# A nanobody against a DUF4087 domain-containing protein

The nanobody covered a short, positively charged helix near the end of the target chain, together with the loops and strands beside it. The target was a DUF4087 domain-containing protein from Pseudomonadota. All structures and binding outcomes here were computed, with no affinity measurements behind them.

Target sequence: MTNPFVVLLGLGMALATSVADAQGAVEKRCGWLKNPTPANFSLVDRSGEWTISEQGGYQAPGIDNMPDMTTKGWVVTNAGEHGYGCACLDVQVDEKSRLVTRLVSAQPLPLRRCKLDPKLPPP

Starting nanobody: ELQLVESGGGLVQAGGSLTVSCAASGRTFSTFIVGWSRQAPGKERELVAGINFGGTAIYADTVKGRFTISRDNAKNTLYLQMNSLKPEDTAMYYCAAEEFKRYGEEFEYWGQGTQVTVSG

Co-folded model of the target and the binder:
């Protein structure tokens, strides 16, 4: 809905064609995926914390497509399998609000990948 | 390509100690995350210890306090000091490495392994 194309062609009579414009480019961001309580998800990468969802509040578009992230390296810290793990997510974000504005995909990773990343905080 | 060769495995009595080493060649591993994994017969391979290029180390719960991982970047060598060995530590021990910027689920490079057998 959101990728208008504008192409300027020729002299005189220009046909308006859209230029592909990456409005909120999809980025791969890796770090601690945290789900400490129901419906509260965030990603902590080297840039800080990004909100994916809040119970009773914000829900990132695409969150319903998140796979079972508890299959690899997941650390349970609360009832109901709530906890954290290491992951890479393909996302769009808004820097000012620190929100994930679209969740495209998520991949669980072994804990060593985050634990041994010198640019990540402890979980 | 990075090549990894383990050495120092052998037979040791329960309660004993052993150091295994991993020599890297073909490339330096100073920018790699490196570690030791082990596989006992009939079991899946498991991470024993890992260490990043800055020296931060992690350990499996089953070996914490008994095993120490270290690396010597100048010698391109990774070590695992194993103390207070138990029969359940019997396994093939593999040196493994991955580049820091890779986001894979498995280590990228593996040695052929060195056997550690703990009797008693």
């Amino acid at each position: 809905m959101t990728n208008p194309f504008v192409v300027l062609l020729g002299l005189g009579m220009a046909l308006a064609t859209s230029v592909a414009d990456a409005q909120g480019a999809v980025e791969k961001r890796c770090g601690w995926l945290k789900n400490p309580t129901p419906a509260n998800f965030s990603l902590v990468d080297r840039s800080g914390e990004w909100t994916i969802s809040e119970q009773g509040g914000y829900q990132a578009p695409g969150i319903d497509n998140m796979p079972d992230m508890t299959t690899k390296g997941w650390v349970v810290t609360n009832a109901g399998e709530h906890g954290y793990g290491c992951a890479c997510l393909d996302v769009q974000v808004d820097e000012k609000s620190r929100l994930v504005t679209r969740l495209v995909s998520a991949q669980p990773l072994p804990l060593r990948r985050c634990k041994l990343d010198p640019k990540l905080p402890p979980p | 390509e990075l090549q990894l060769v383990e050495s120092g495995g052998g037979l040791v009595q329960a309660g004993g100690s052993l150091t295994v080493s991993c020599a890297a060649s073909g490339r330096t591993f100073s920018t790699f995350i490196v570690g030791w994994s082990r596989q006992a017969p009939g079991k899946e391979r498991e991470l024993v210890a890992g260490i990043n290029f800055g020296g931060t180390a992690i350990y499996a719960d089953t070996v914490k306090g008994r095993f120490t991982i270290s690396r010597d970047n100048a010698k391109n060598t990774l070590y695992l000091q194993m103390n207070s060995l138990k029969p359940e530590d019997t396994a093939m021990y593999y040196c493994a490495a991955e580049e820091f910027k890779r986001y894979g689920e498995e280590f990228e490079y593996w040695g052929q392994g060195t056997q550690v057998t703990v009797s008693g």

Residues are numbered sequentially along each chain, not by an antibody scheme. In the starting model, binder I33, N52 and I58 gathered around L116 of the target helix, while binder L47, I58, E98 and F107 met target R112. The third binding loop, CDR3, also reached across to the strands. This nanobody was the initial working design, and each candidate was made from and compared with the working design of the moment.

## Y103L

Y103L, in CDR3, gave a predicted loss and was set aside. The tyrosine had rested against target C30 and C88 in the strands and R113 in the helix. The leucine variant could not be placed reliably, so its contacts were unknown, but a smaller side chain may have spanned that surface less well.

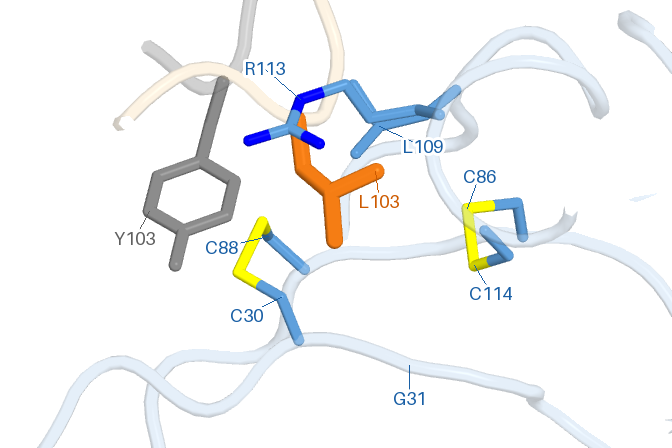
Y103L laid onto the earlier pose, with the old side chain gray, the new one orange and target residues, including C30, C88 and R113, blue. Here and below, any dashes link polar atoms that lie close in one sampled model; the text counts only contacts that most of the models share.

## E105D

Shortening a CDR3 acid with E105D left predicted binding about the same, and glutamate stayed. Both acids formed a salt bridge with target K72. Aspartate gave up a hydrogen bond to target Q107 and made a backbone hydrogen bond to R112, possibly an even trade.

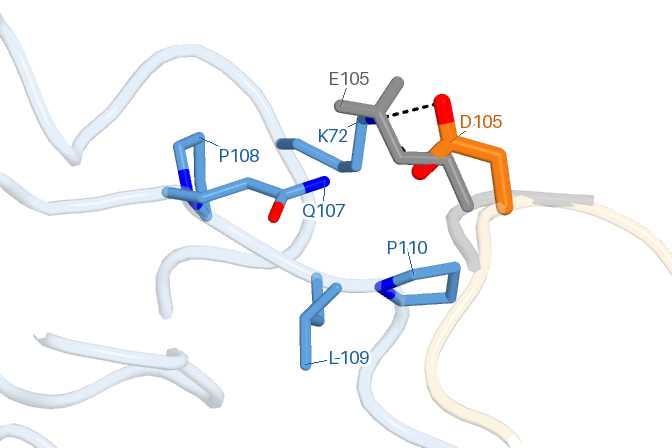
E105D near target K72, Q107 and L109.

## I58E/F107Y

The candidate carrying I58E/F107Y was expected to be a weaker binder and was dropped. In CDR2, I58 had lain against target R112, K115 and L116, while F107 in CDR3 had packed against R112. The new model was too uncertain to assign contacts. An acid may have suited the nonpolar parts of those side chains poorly, but neither change was tested alone.

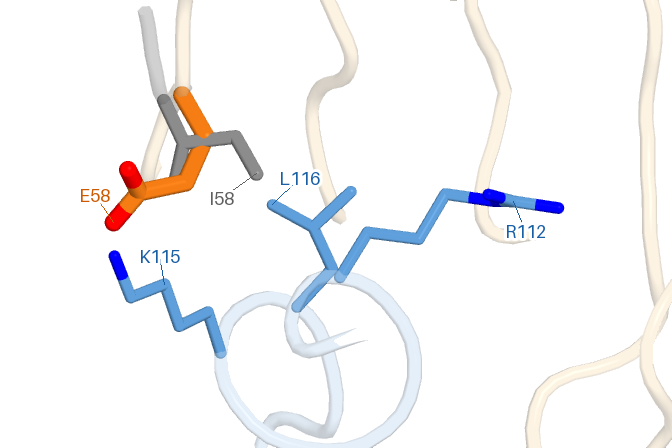
I58E beside target R112, K115 and L116.

## F107Q

F107Q was computed to be unfavorable, so phenylalanine remained. Its ring had offered target R112 a broad face of the kind arginine often lies against. Losing that face was a plausible cost, although no dependable pose showed what glutamine did instead.

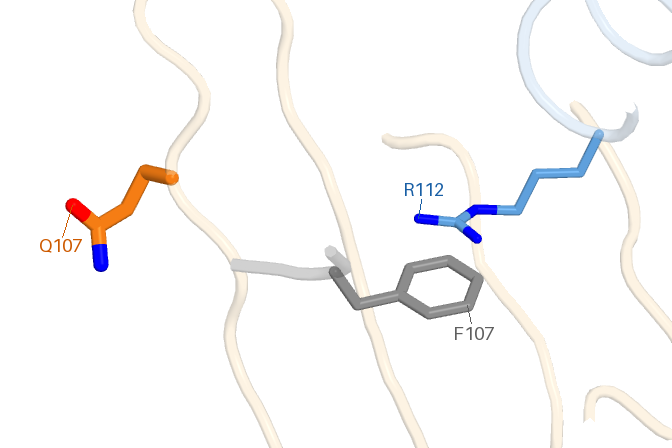
F107Q laid onto the earlier pose beside target R112.

## I33H

In CDR1, I33H made no clear difference to predicted binding and was not kept. Histidine touched target L116 as isoleucine had, suggesting that this contact could accommodate a more polar side chain of a different shape.

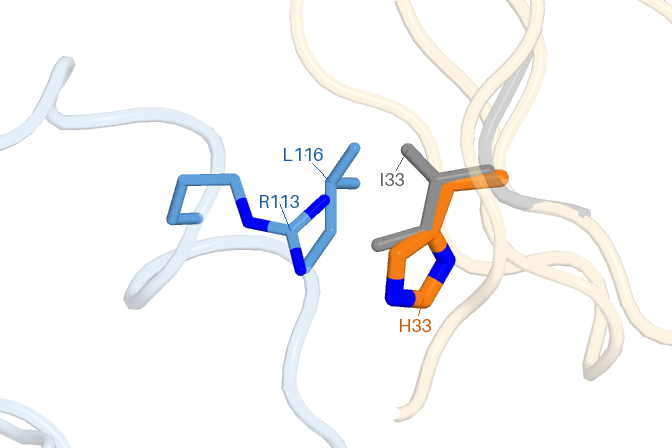
I33H with target R113 and L116.

## Y103W

Y103W brought a predicted gain and entered the working design. Tryptophan kept the tyrosine's contacts with target C30, C88 and R113 and added R46, L109, C114 and D117. Its larger double ring probably filled more of the space between strands and helix. The contacts with L109 and D117 persisted in later working designs, whereas those with R46 and C114 were less consistent.

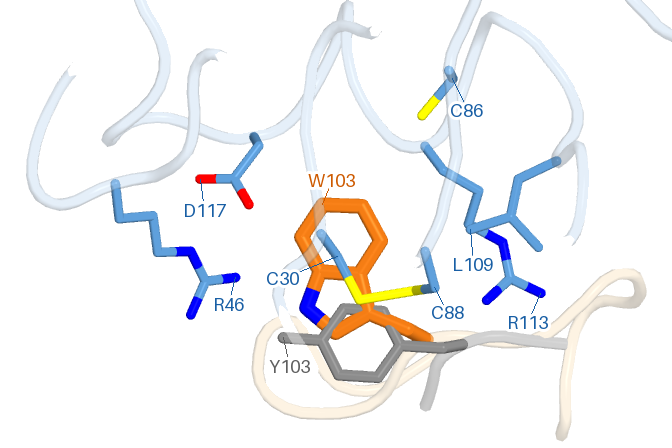
Y103W among target C30, R46, C88, L109, R113 and D117.

## F100Y/K101D

Together, the CDR3 changes F100Y/K101D were predicted to strengthen binding, and both were carried forward. Binder F100 had made a backbone hydrogen bond to target R46 and packed against R46, D117, P118 and K119. Tyrosine kept all but the D117 contact, adding another hydrogen bond to R46 and a backbone hydrogen bond to R113.

Binder K101 had lacked a steady partner, whereas D101 formed a salt bridge with target R46. Replacing a positive charge with a negative one beside an arginine made chemical sense, but this comparison could not divide the credit between the changes.

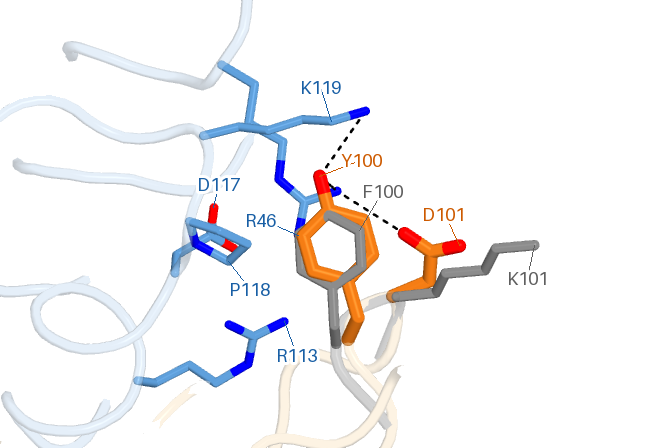
F100Y/K101D with target R46, R113, D117, P118 and K119.

## G54L

With G54L in CDR2, the nanobody was expected to be a stronger binder, and it became the working design. Glycine had made no lasting contact. Leucine reached target P118, in the loop after the helix, which binder F53 already touched. The benefit probably came from covering more of the proline's nonpolar ring.

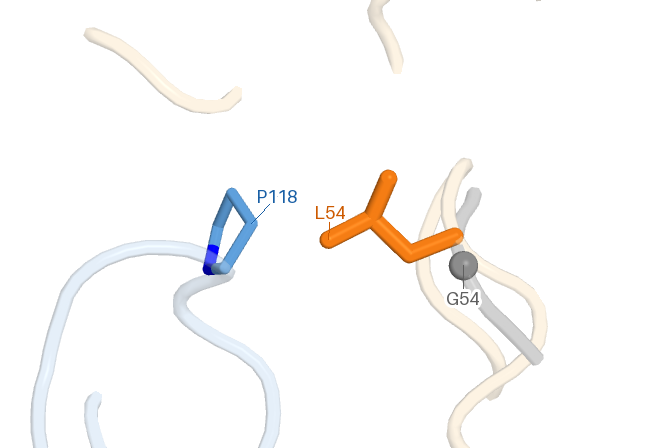
G54L beside target P118.

## I33M

I33M was computed to be roughly neutral, and isoleucine was retained. Methionine kept the contact with target L116 and extended to R113, while binder Y100 gained a hydrogen bond to target K119. The model did not explain why these additions brought no advantage.

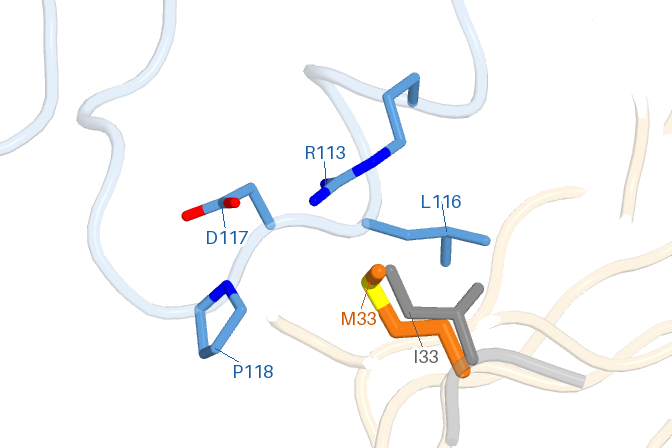
I33M near target R113, L116, D117 and P118.

## W103Y

Restoring tyrosine with W103Y was predicted to weaken binding, so tryptophan stayed. Tyrosine still met target C30, C88 and L109 and formed a hydrogen bond to R46, but it lost the packing against R113 and D117. The new polar contact apparently could not replace the reach of the larger ring.

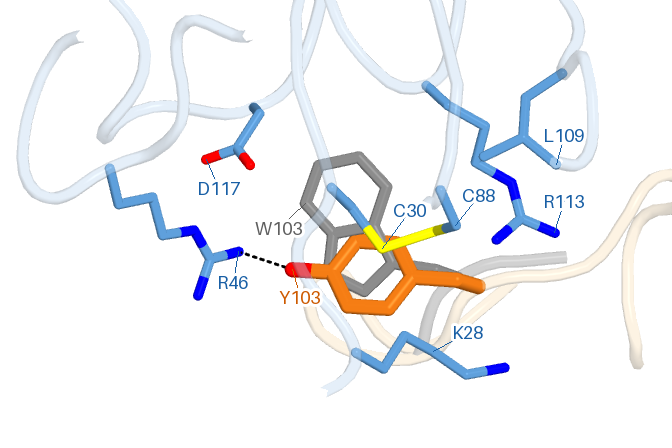
W103Y among target C30, R46, C88, L109, R113 and D117.

## W103V

A large predicted loss followed W103V, which was discarded. Valine touched only target K28 and C88, giving up C30, L109, R113 and D117. Binder Y100 also lost its backbone hydrogen bond and packing with target R46, although binder E105 gained packing against target K72. The small, branched side chain seemed both to leave surface uncovered and to disturb the neighboring part of CDR3.

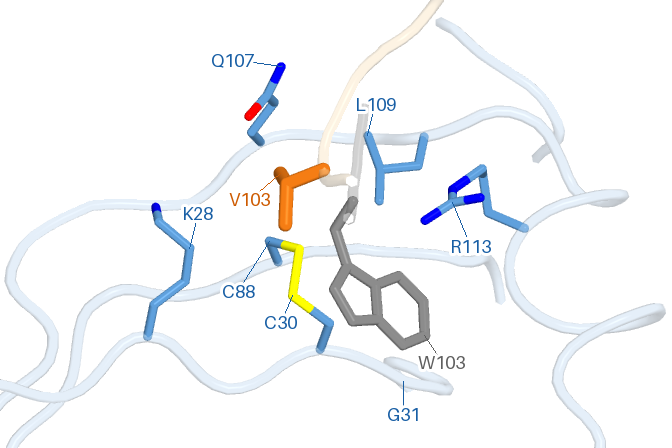
W103V with target K28, C30, C88, L109 and R113.

## Y100D

Predicted binding was essentially unchanged by Y100D, and the working design kept tyrosine. Aspartate lost the packing against target R46, P118 and K119 but preserved the backbone hydrogen bonds to R46 and R113. The main chain may have mattered more than the ring here, or a negative charge among basic residues may have offset the lost packing.

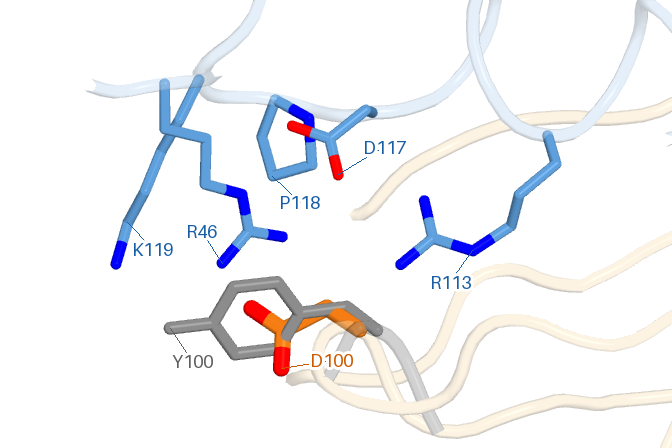
Y100D near target R46, R113, P118 and K119.

## R102W

R102W, in CDR3, produced neither a clear predicted gain nor a loss and was not adopted. Both residues made a backbone hydrogen bond to target R113, which may explain why such different side chains were interchangeable. Binder E105 lost its hydrogen bond to target Q107 without evident cost.

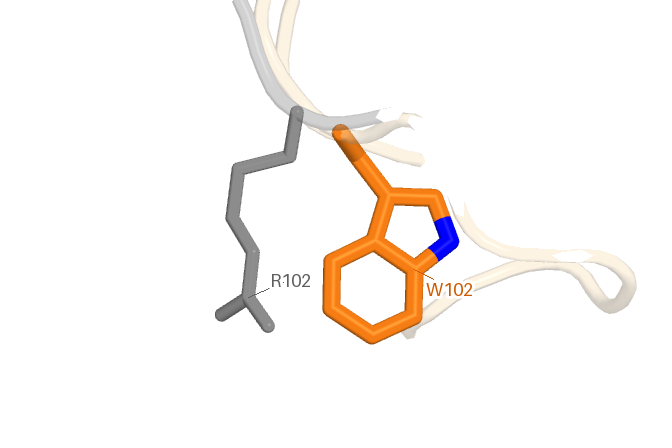
R102W, with no target residue close enough to be drawn.

## W103P

W103P was computed to be strongly unfavorable and was rejected. Proline retained contact with target C30 and C88 but no longer reached L109, R113 or D117. A new salt bridge between binder E98 and target R113 did not compensate. As with valine, lost bulk was a likely cause, and proline may also have constrained the loop's backbone.

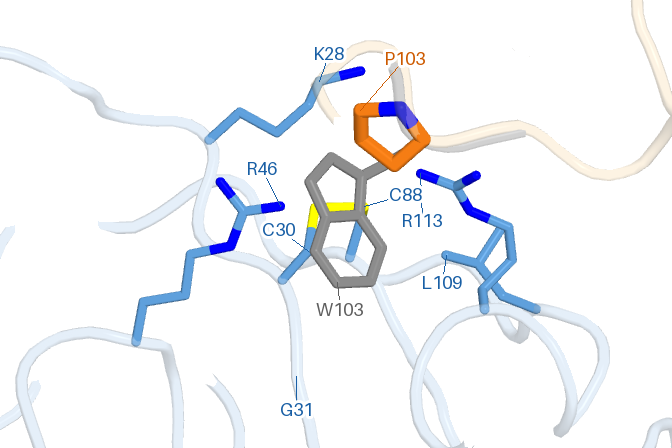
W103P among target C30, C88, L109 and R113.

## E98A

The E98A candidate was expected to be a much weaker binder, so glutamate was kept at this CDR3 position. It had formed a salt bridge with target R112, whereas alanine only grazed R113. Binder Y100 also lost its backbone hydrogen bond to target R113, while binder W103 picked up contact with target C114. The acid probably both paired with the helix's charge and helped position the loop.

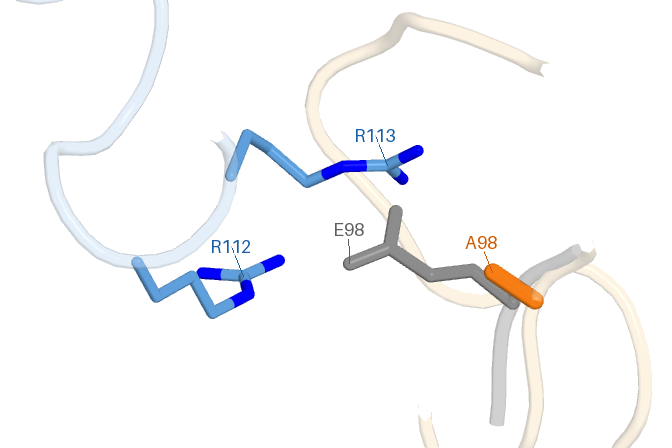
E98A beside target R112 and R113.

## G104D

G104D had little effect on predicted binding and was not carried forward. Glycine and aspartate alike only brushed target L109, P110 and R112. The added acid formed no salt bridge, consistent with a CDR3 position at the margin of the interface.

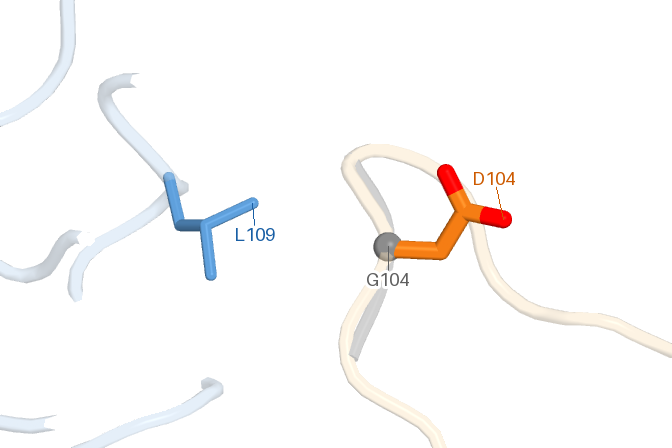
G104D near target L109.

## The final design: G54L/F100Y/K101D/Y103W

The best design combined G54L/F100Y/K101D/Y103W and was predicted to bind far more strongly than the starting nanobody.

Final sequence: ELQLVESGGGLVQAGGSLTVSCAASGRTFSTFIVGWSRQAPGKERELVAGINFLGTAIYADTVKGRFTISRDNAKNTLYLQMNSLKPEDTAMYYCAAEEYDRWGEEFEYWGQGTQVTVSG

Its interface was modelled with moderate confidence. The salt bridge from binder D101 and the extra hydrogen bond from binder Y100, both to target R46, were not among its steady contacts, so those details remained uncertain.

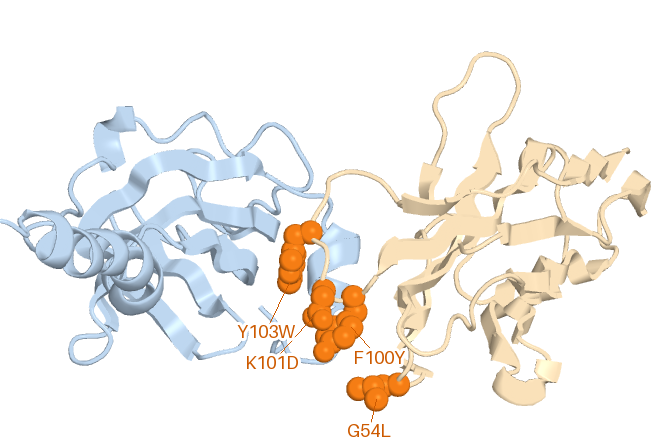
The final complex, with the target pale blue, the binder pale orange and the side chains changed by G54L/F100Y/K101D/Y103W as orange spheres.

## What this target wants from a binder

The predictions favored, above all, a large aromatic side chain at binder position 103, spanning the target's strands and helix, and a glutamate at 98 paired with target R112. Tryptophan was the best residue tried at 103. They also favored leucine at 54 against target P118 and, with less structural support, phenylalanine at 107 against R112.

Other binder positions allowed more freedom. Isoleucine, histidine and methionine all served at 33, either acid at 105 paired with target K72, and 104 accepted aspartate. Positions 100 and 102 tolerated very different side chains while their backbone hydrogen bonds held.

The changes to avoid, by these predictions, were smaller residues at 103, especially valine or proline, removal of the acid at 98, glutamine at 107 and the I58E/F107Y pair.